The target is a bacterial protein with a Nudix hydrolase domain. Its binding site is a largely hydrophobic face of beta strands, bordered by loops and the acidic start of a helix.

Target sequence: MSFRLAAYAVCIEDGRVLLARHVPPEGGSNWTLPGGRVEQGEDPFDAVIREVAEETGCAAVVDRLLGVDSRLIPAACARAGVEHQNVGIFYRVRITGGRLRPEPNGEIAESVWTPIPDVAFLRRSSLVDIGLTLAQTLPATGHVAAVPVGGLIQH

The starting design is a 69-residue minibinder that meets this face with two helices: SRRPFRSPADRERDRRGLRRAIAEFERWLEAYRAAEAAGGAGESPEERRERRERIRNLEEILRALRAAL

Modelled complex:
Amino acid sequence: MSFRLAAYAVCIEDGRVLLARHVPPEGGSNWTLPGGRVEQGEDPFDAVIREVAEETGCAAVVDRLLGVDSRLIPAACARAGVEHQNVGIFYRVRITGGRLRPEPNGEIAESVWTPIPDVAFLRRSSLVDIGLTLAQTLPATGHVAAVPVGGLIQH
Amino acid sequence: SRRPFRSPADRERDRRGLRRAIAEFERWLEAYRAAEAAGGAGESPEERRERRERIRNLEEILRALRAAL
């Protein structure tokens, strides 16, 4: 079994959410939130800012913590065929500068300000639905119940 | 049709992952609190405010993780 601690950015401006299109080397694509692994010794607050810069080219600030989600990915659904635990830290994030561009030497082909009503029609990671639900409901516990899945969490 | 709930084993695996994350954040919070208590020669008011904000952020994360157990 593998374990991942990750930090994700929910950037919402003018009824649009910033989404990143993940394209693995084997092809296909899946929309997700900007974000990724919290590195050893890294504060998740710093990790989310770093990941936004790496994946989108933009500078950002954290406005607040939205919540957390822990999700077990069965081996049958996991990219490496090994059961995978993902603990995601979700932040409300605001873009402060830079221009959107593809991730150099990475798997994010583009990032797009997407109208929130359009999200339902995208092939996407469940992280998107979790992040939007957290941002829209702001639960006092920082946790949301089961969220309908439009796609699998990427590995 | 009726859908089964997650098994007790699946729920326990989720709790193990949450406890691991909690332990990691507790270690970071302890380090930040030790630095706050020690203070620092030449530390600016801005550096102190930033450290206090990071402590508050870690405390919020821990509350959310514990609530999800």
């Amino acid at each position: 079994m593998s374990f991942r601690l990750a930090a994700y950015a929910v950037c919402i401006e003018d009824g649009r959410v910033l989404l990143a299109r993940h394209v693995p080397p084997e092809g296909g694509s899946n929309w997700t939130l900007p974000g990724g692994r919290v590195e050893q010794g890294e504060d998740p607050f710093d990790a989310v800012i770093r990941e936004v810069a790496e994946e989108t080219g933009c500078a950002a600030v954290v406005d607040r913590l939205l919540g957390v989600d822990s999700r077990l990915i069965p081996a049958a659904c996991a990219r490496a065929g090994v059961e995978h635990q993902n603990v995601g830290i979700f932040y409300r994030v605001r873009i402060t500068g830079g221009r959107l561009r593809p991730e150099p030497n990475g798997e994010i082909a583009e990032s797009v300000w997407t109208p929130i009503p359009d999200v339902a029609f995208l092939r996407r990671s469940s992280l998107v639905d979790i992040g939007l639900t957290l941002a829209q409901t702001l639960p006092a516990t920082g946790h949301v119940a089961a969220v309908p899945v439009g796609g699998l969490i990427q590995h | 049709s009726r859908r089964p709930f997650r098994s007790p084993a699946d729920r326990e695996r989720d709790r193990r992952g949450l406890r691991r994350a909690i332990a990691e954040f507790e270690r970071w919070l302890e380090a930040y609190r030790a630095a706050e208590a020690a203070g620092g020669a030449g530390e600016s008011p801005e550096e102190r405010r930033e450290r206090r904000e990071r402590i508050r952020n870690l405390e919020e994360i821990l509350r959310a993780l514990r609530a999800a157990l």

All structures and outcomes here are computed, not measured, with each effect drawn from a comparison of modelled interfaces.

The first round changes the binder's Asp14 to Ala. This first-helix aspartate only grazes the target's Ser70, Arg71, Leu72 and Gln85. With alanine in place, predicted binding falls. The variant has no reliable pose, which suggests that the carboxylate matters more than its light contacts imply.

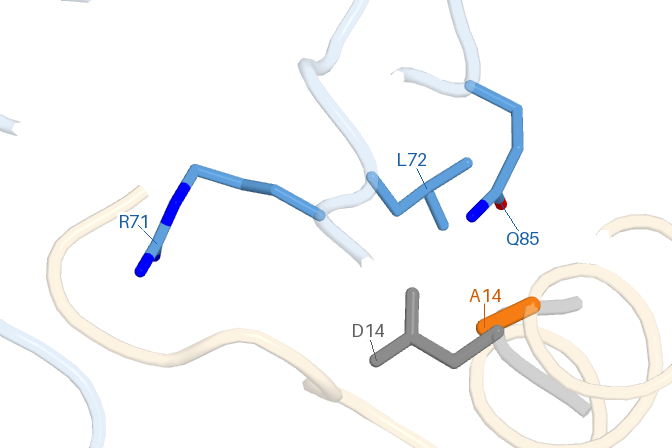
Asp14 to Ala, with the old side chain in gray, the new one in orange, and the target's Arg71, Leu72 and Gln85 in blue. The close-ups each come from a single predicted structure, whose polar contacts are dashed; the text follows the consensus of the predictions, so the two can differ.

Next comes Phe25 to His, where the first helix rests on the target's Leu5, Pro44 and Ile89. The binder with histidine is predicted to underperform the running best by a wide margin. Its placement becomes uncertain, probably because a smaller, polar ring suits this hydrophobic patch poorly.

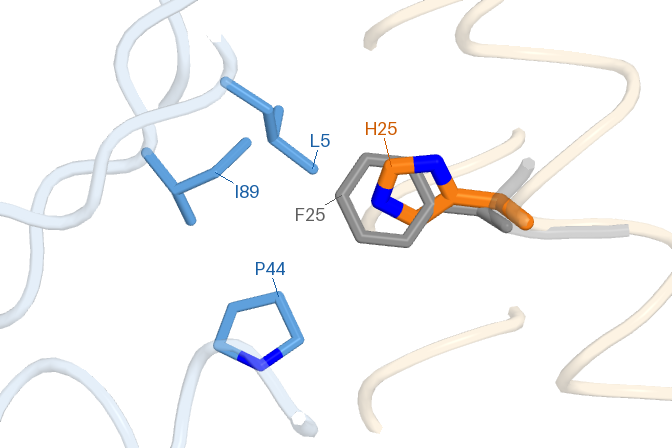
Phe25 to His, laid onto the earlier pose, with the target's Leu5, Pro44 and Ile89.

Glu60, on the second helix, lightly touches the target's Leu65. Here Glu60 to Asn is evaluated, and the result is a looser predicted binder than the running best. No dependable pose emerges. So faint a contact explains little, though asparagine's weaker preference for helices may contribute.

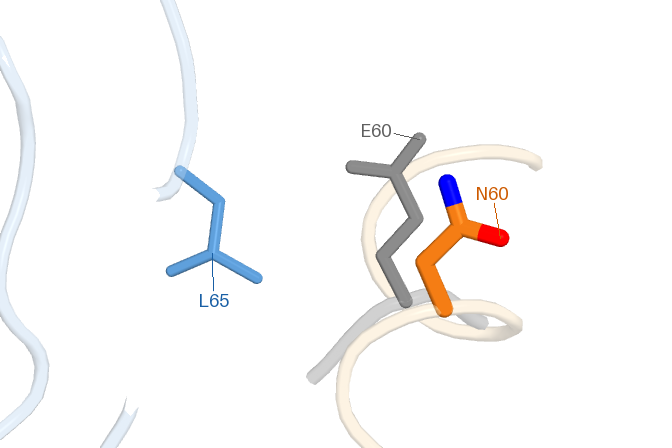
Glu60 to Asn, laid onto the earlier pose, with the target's Leu65.

The following edit is Arg20 to Ala, at a first-helix residue that lies against the target's Phe3. With this edit in place, modelled binding drops. The binder is no longer placed with confidence. Arginine's long side chain can cover an aromatic ring, which alanine is probably too short to do.

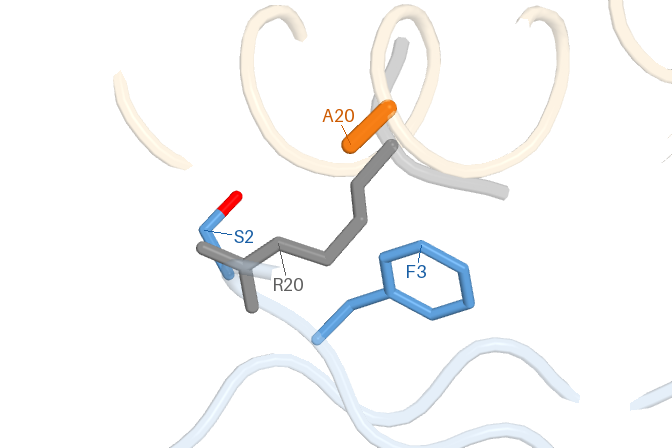
Arg20 to Ala, with the target's Ser2 and Phe3.

Asp10 to Gln alters a residue early in the first helix that just brushes the target's Leu72. The binder with glutamine roughly matches the running best in predicted binding. The longer side chain does settle against Leu72, but this peripheral contact seems to add little, and Asp10 stays.

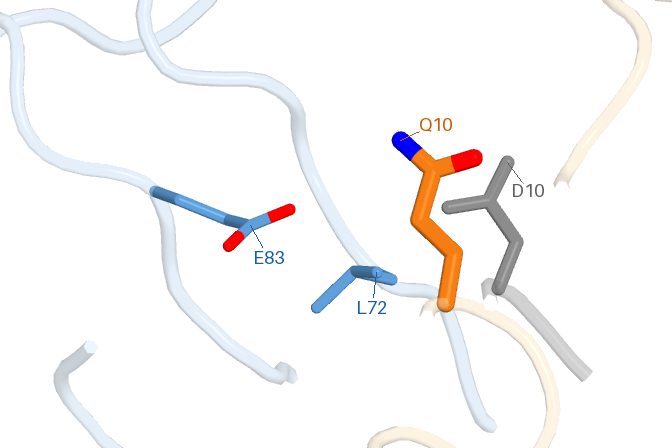
Asp10 to Gln, with the target's Leu72 and Glu83.

Arg16, also in the first helix, makes glancing contact with the target's Met1. Arg16 to Pro is evaluated, and the variant is expected to bind more loosely than the running best. Its pose is unresolved. Proline lacks the backbone NH that a helix needs, so distortion is a likelier cause than the lost contact.

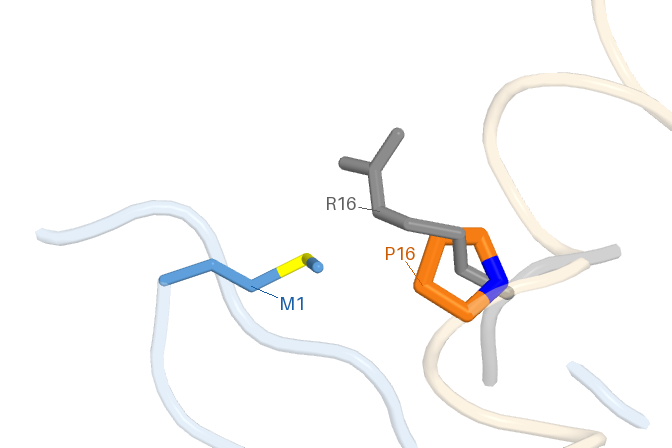
Arg16 to Pro, with the target's Met1.

The next round takes Glu53 to Arg, at a second-helix position with no consistent target contact. With arginine in place, predicted binding rises, and the edit joins the running best. Arg53 lies against the target's Phe45 and hydrogen bonds to the backbone of Val62. Elsewhere, the binder's Asn57 gains contact with Phe45, and its Asp14 a hydrogen bond to Ser70. Arginine's reach probably helps, and a positive charge may suit the acidic surface near Phe45.

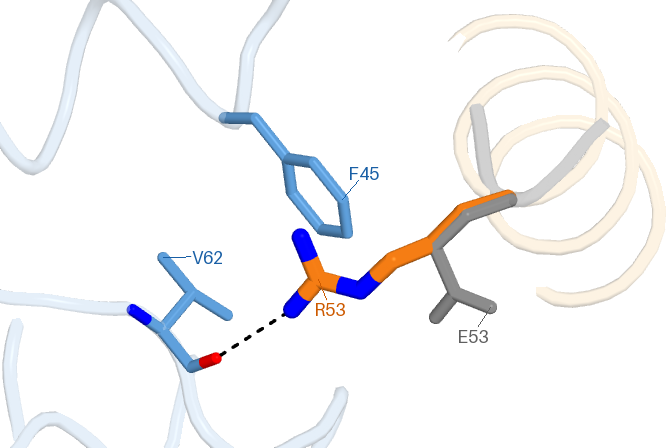
Glu53 to Arg, with the target's Phe45 and Val62.

Asp14 to Ala is now tried alongside Arg53, in a design where the aspartate hydrogen bonds to the target's Ser70 and Gln85. The binder with alanine is predicted to underperform the running best badly. It has no trustworthy pose. A methyl group cannot make those bonds, which likely hold this end of the helix in position.

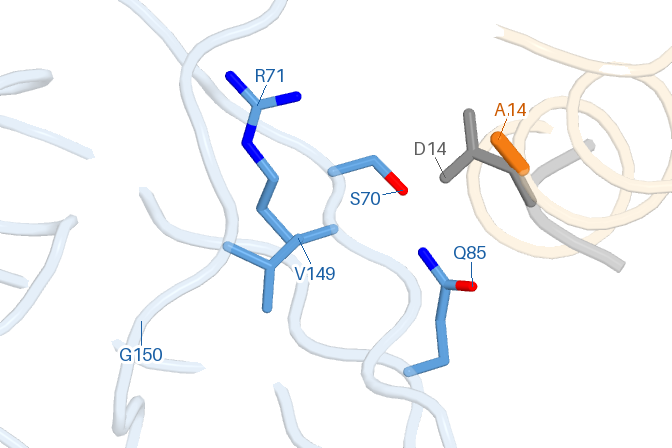
Asp14 to Ala, with target residues including Ser70, Arg71 and Gln85.

Arg54, on the second helix, forms salt bridges with the target's Asp43 and Asp46 and leans on Phe45. Arg54 to Phe is evaluated, and the result is a far looser predicted binder than the running best. No clear pose remains. Phenylalanine could in principle pack with Phe45, but it offers the aspartates no countercharge, which appears to be the main need here.

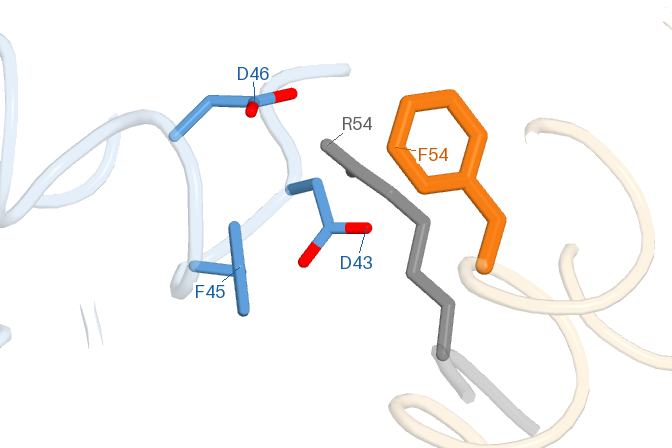
Arg54 to Phe, with the target's Asp43, Phe45 and Asp46.

Asp14 to Thr puts a branched, hydroxyl-bearing residue where the carboxylate bonds to the target's Ser70 and Gln85. With threonine in place, computed binding declines. Thr14 keeps a hydrogen bond to Gln85, made through backbone, but has none to Ser70. A neutral hydroxyl seems unable to stand in for the charged acceptor.

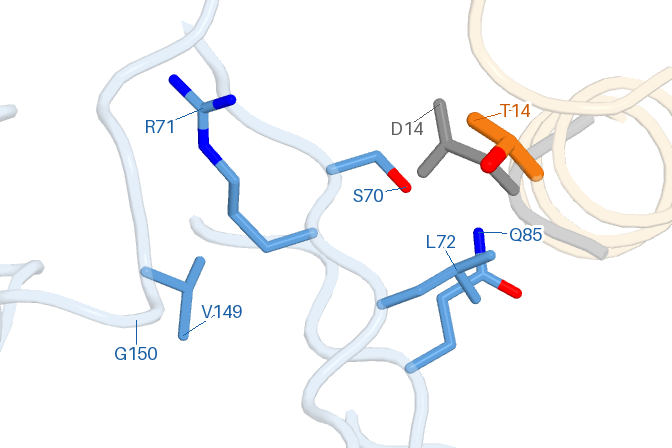
Asp14 to Thr, with target residues including Ser70, Arg71, Leu72 and Gln85.

Ala64 to Leu enlarges a residue late in the second helix that sits against the target's Val68. The binder with leucine is predicted to outbind the running best and takes its place. Leu64 contacts the target's Gly67, Val68, Thr141 and Gly142, and makes a backbone hydrogen bond with His143. Farther off, the binder's Arg3 comes to rest on Arg71. The glycines likely leave room that leucine fills better than alanine.

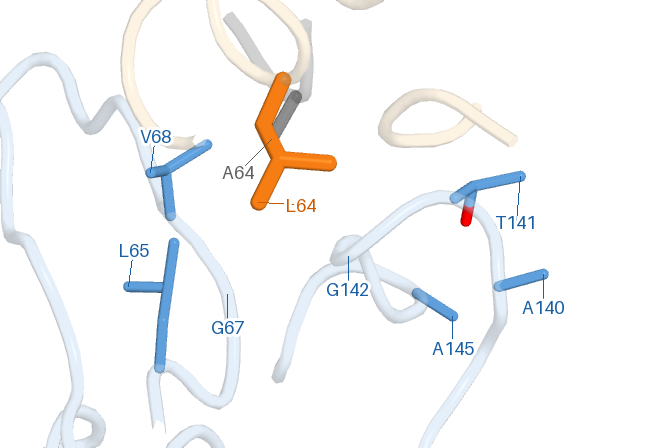
Ala64 to Leu, with target residues including Gly67, Val68, Thr141 and Gly142.

Another round at the binder's Asp14, still hydrogen bonded to Ser70 and Gln85, evaluates Asp14 to Ser. The resulting binder is looser than the running best in the prediction. Serine only skims those target residues, and the binder's Arg3 loses its contact with Arg71. Like alanine and threonine, serine probably lacks the reach and charge that let aspartate bridge this spot.

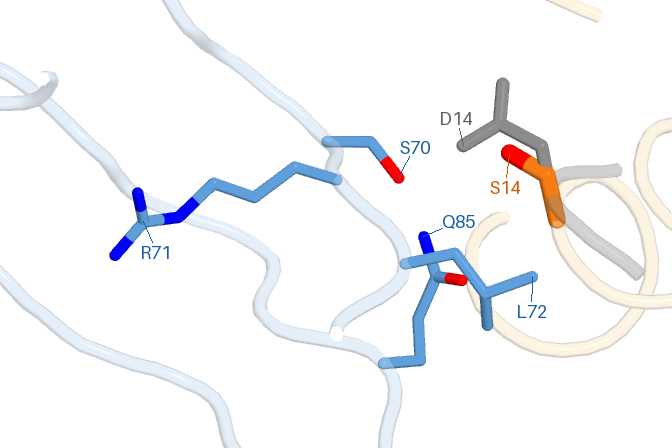
Asp14 to Ser, with the target's Ser70, Arg71, Leu72 and Gln85.

Gly17 to Gln adds a side chain where the first helix passes close to the target's Phe3, Gln85 and Val87, scarcely touching them. With glutamine in place, predicted binding falls steeply. The variant cannot be placed reliably. Glycine's light contacts may reflect a gap too narrow for a long side chain.

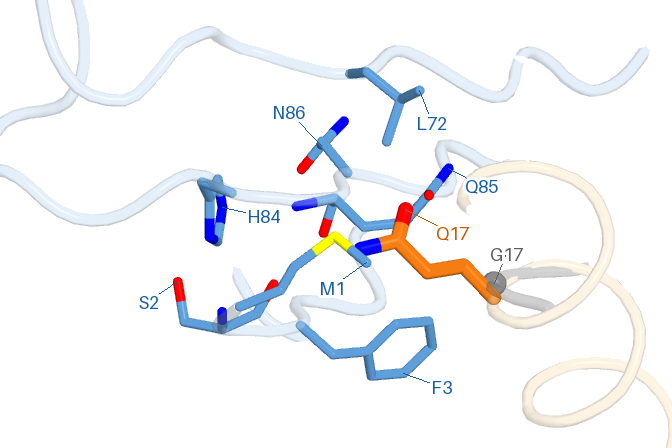
Gly17 to Gln, laid onto the earlier pose, with target residues including Phe3, Leu72 and Gln85.

Next is Trp28 to Gln. In the running best, this first-helix tryptophan lies along the target's Gly41, Glu42 and Asp43. The binder with glutamine is predicted to outbind the running best by a large margin, so the edit is kept. Gln28 hydrogen bonds to the backbone of Glu42. The binder's Glu24 also gains a bond to the backbone of Gly41, and its Leu58 reaches Pro44. This polar loop seems to prefer a slim hydrogen-bonding partner, and removing the bulky ring may let both helices settle closer.

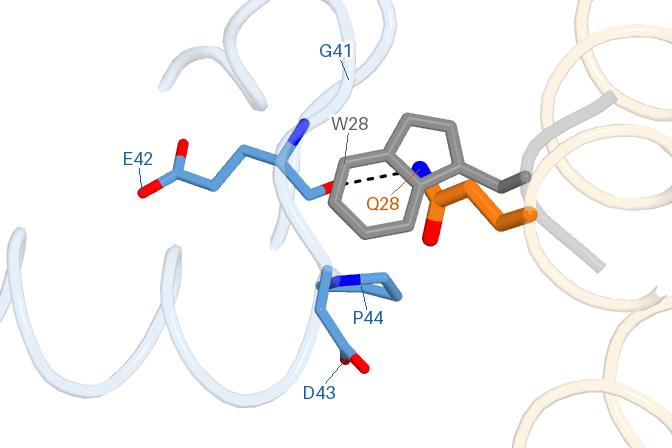
Trp28 to Gln, with the target's Gly41, Glu42, Asp43 and Pro44.

Asn57, on the second helix, contacts the target's Phe45 and Tyr91 and hydrogen bonds to the tyrosine. Asn57 to Ser is evaluated, and the variant is a looser predicted binder than the running best. Serine still meets Phe45 but loses Tyr91, presumably because it is too short to reach the hydroxyl.

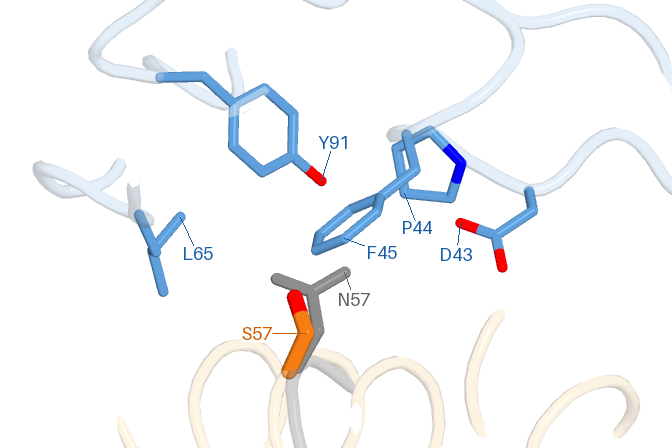
Asn57 to Ser, with target residues including Phe45 and Tyr91.

The binder's Leu65 packs against the target's Val68, and this round changes Leu65 to Ala. With alanine in place, modelled binding weakens. Ala65 makes no lasting contact, and the pose shifts. The binder's Asp10 leaves Leu72, its Arg13 trades a salt bridge with Glu83 for contact with Gln85, and its Asp14 bonds to Ser70 through backbone instead. Its Glu50 also ends up near the like-charged Asp46. The leucine apparently helps keep the whole binder in register.

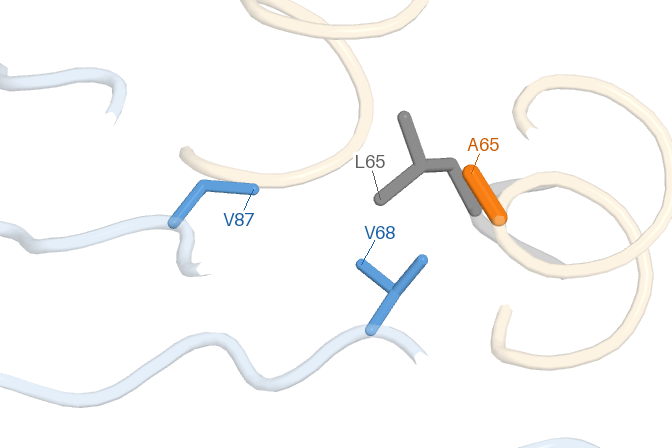
The binder's Leu65 to Ala, with the target's Val68 and Val87.

The overall best design carries Glu53 to Arg, Ala64 to Leu and Trp28 to Gln. It has a confidently modelled interface and is predicted to bind far better than the starting design.

Final sequence: SRRPFRSPADRERDRRGLRRAIAEFERQLEAYRAAEAAGGAGESPEERRERRRRIRNLEEILRLLRAAL

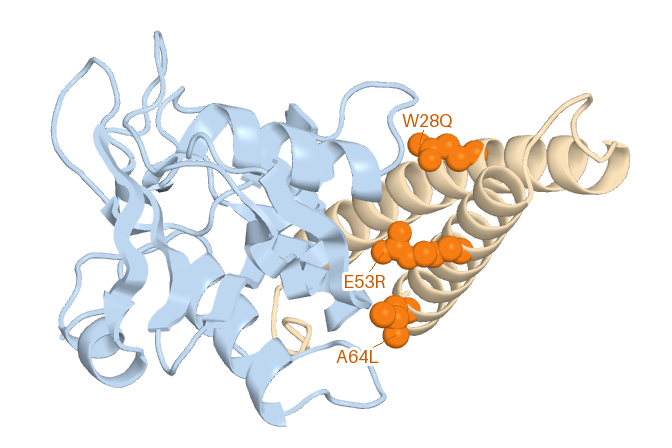
The whole final complex, with the target in pale blue, the binder in pale orange, and side chains that differ from the start as orange spheres.

Against this target, the predictions favor a hydrophobic center. The binder's Phe25 covers the target's Leu5, Pro44 and Ile89, with Leu58 and Ile61 packing alongside, while leucines at binder positions 64 and 65 fill the surface around Val68. A long side chain at position 20 covers the target's Phe3.

Around that center, the predictions favor closely matched polar groups. The binder's Arg54 pairs with the target's Asp43 and Asp46, and its Arg53 reaches across Phe45 to the Val62 backbone. Aspartate at position 14 bonds to Ser70 and Gln85, asparagine at 57 to Tyr91, and glutamine at 28 to the Glu42 backbone.

They argue against a polar ring at binder position 25, a bulky ring at 28, a long side chain at 17, proline at 16 and loss of the positive charge at 54. Shortening the side chains at 14, 20, 57, 60 or 65 also lowers predicted binding, even where the original contact looks slight.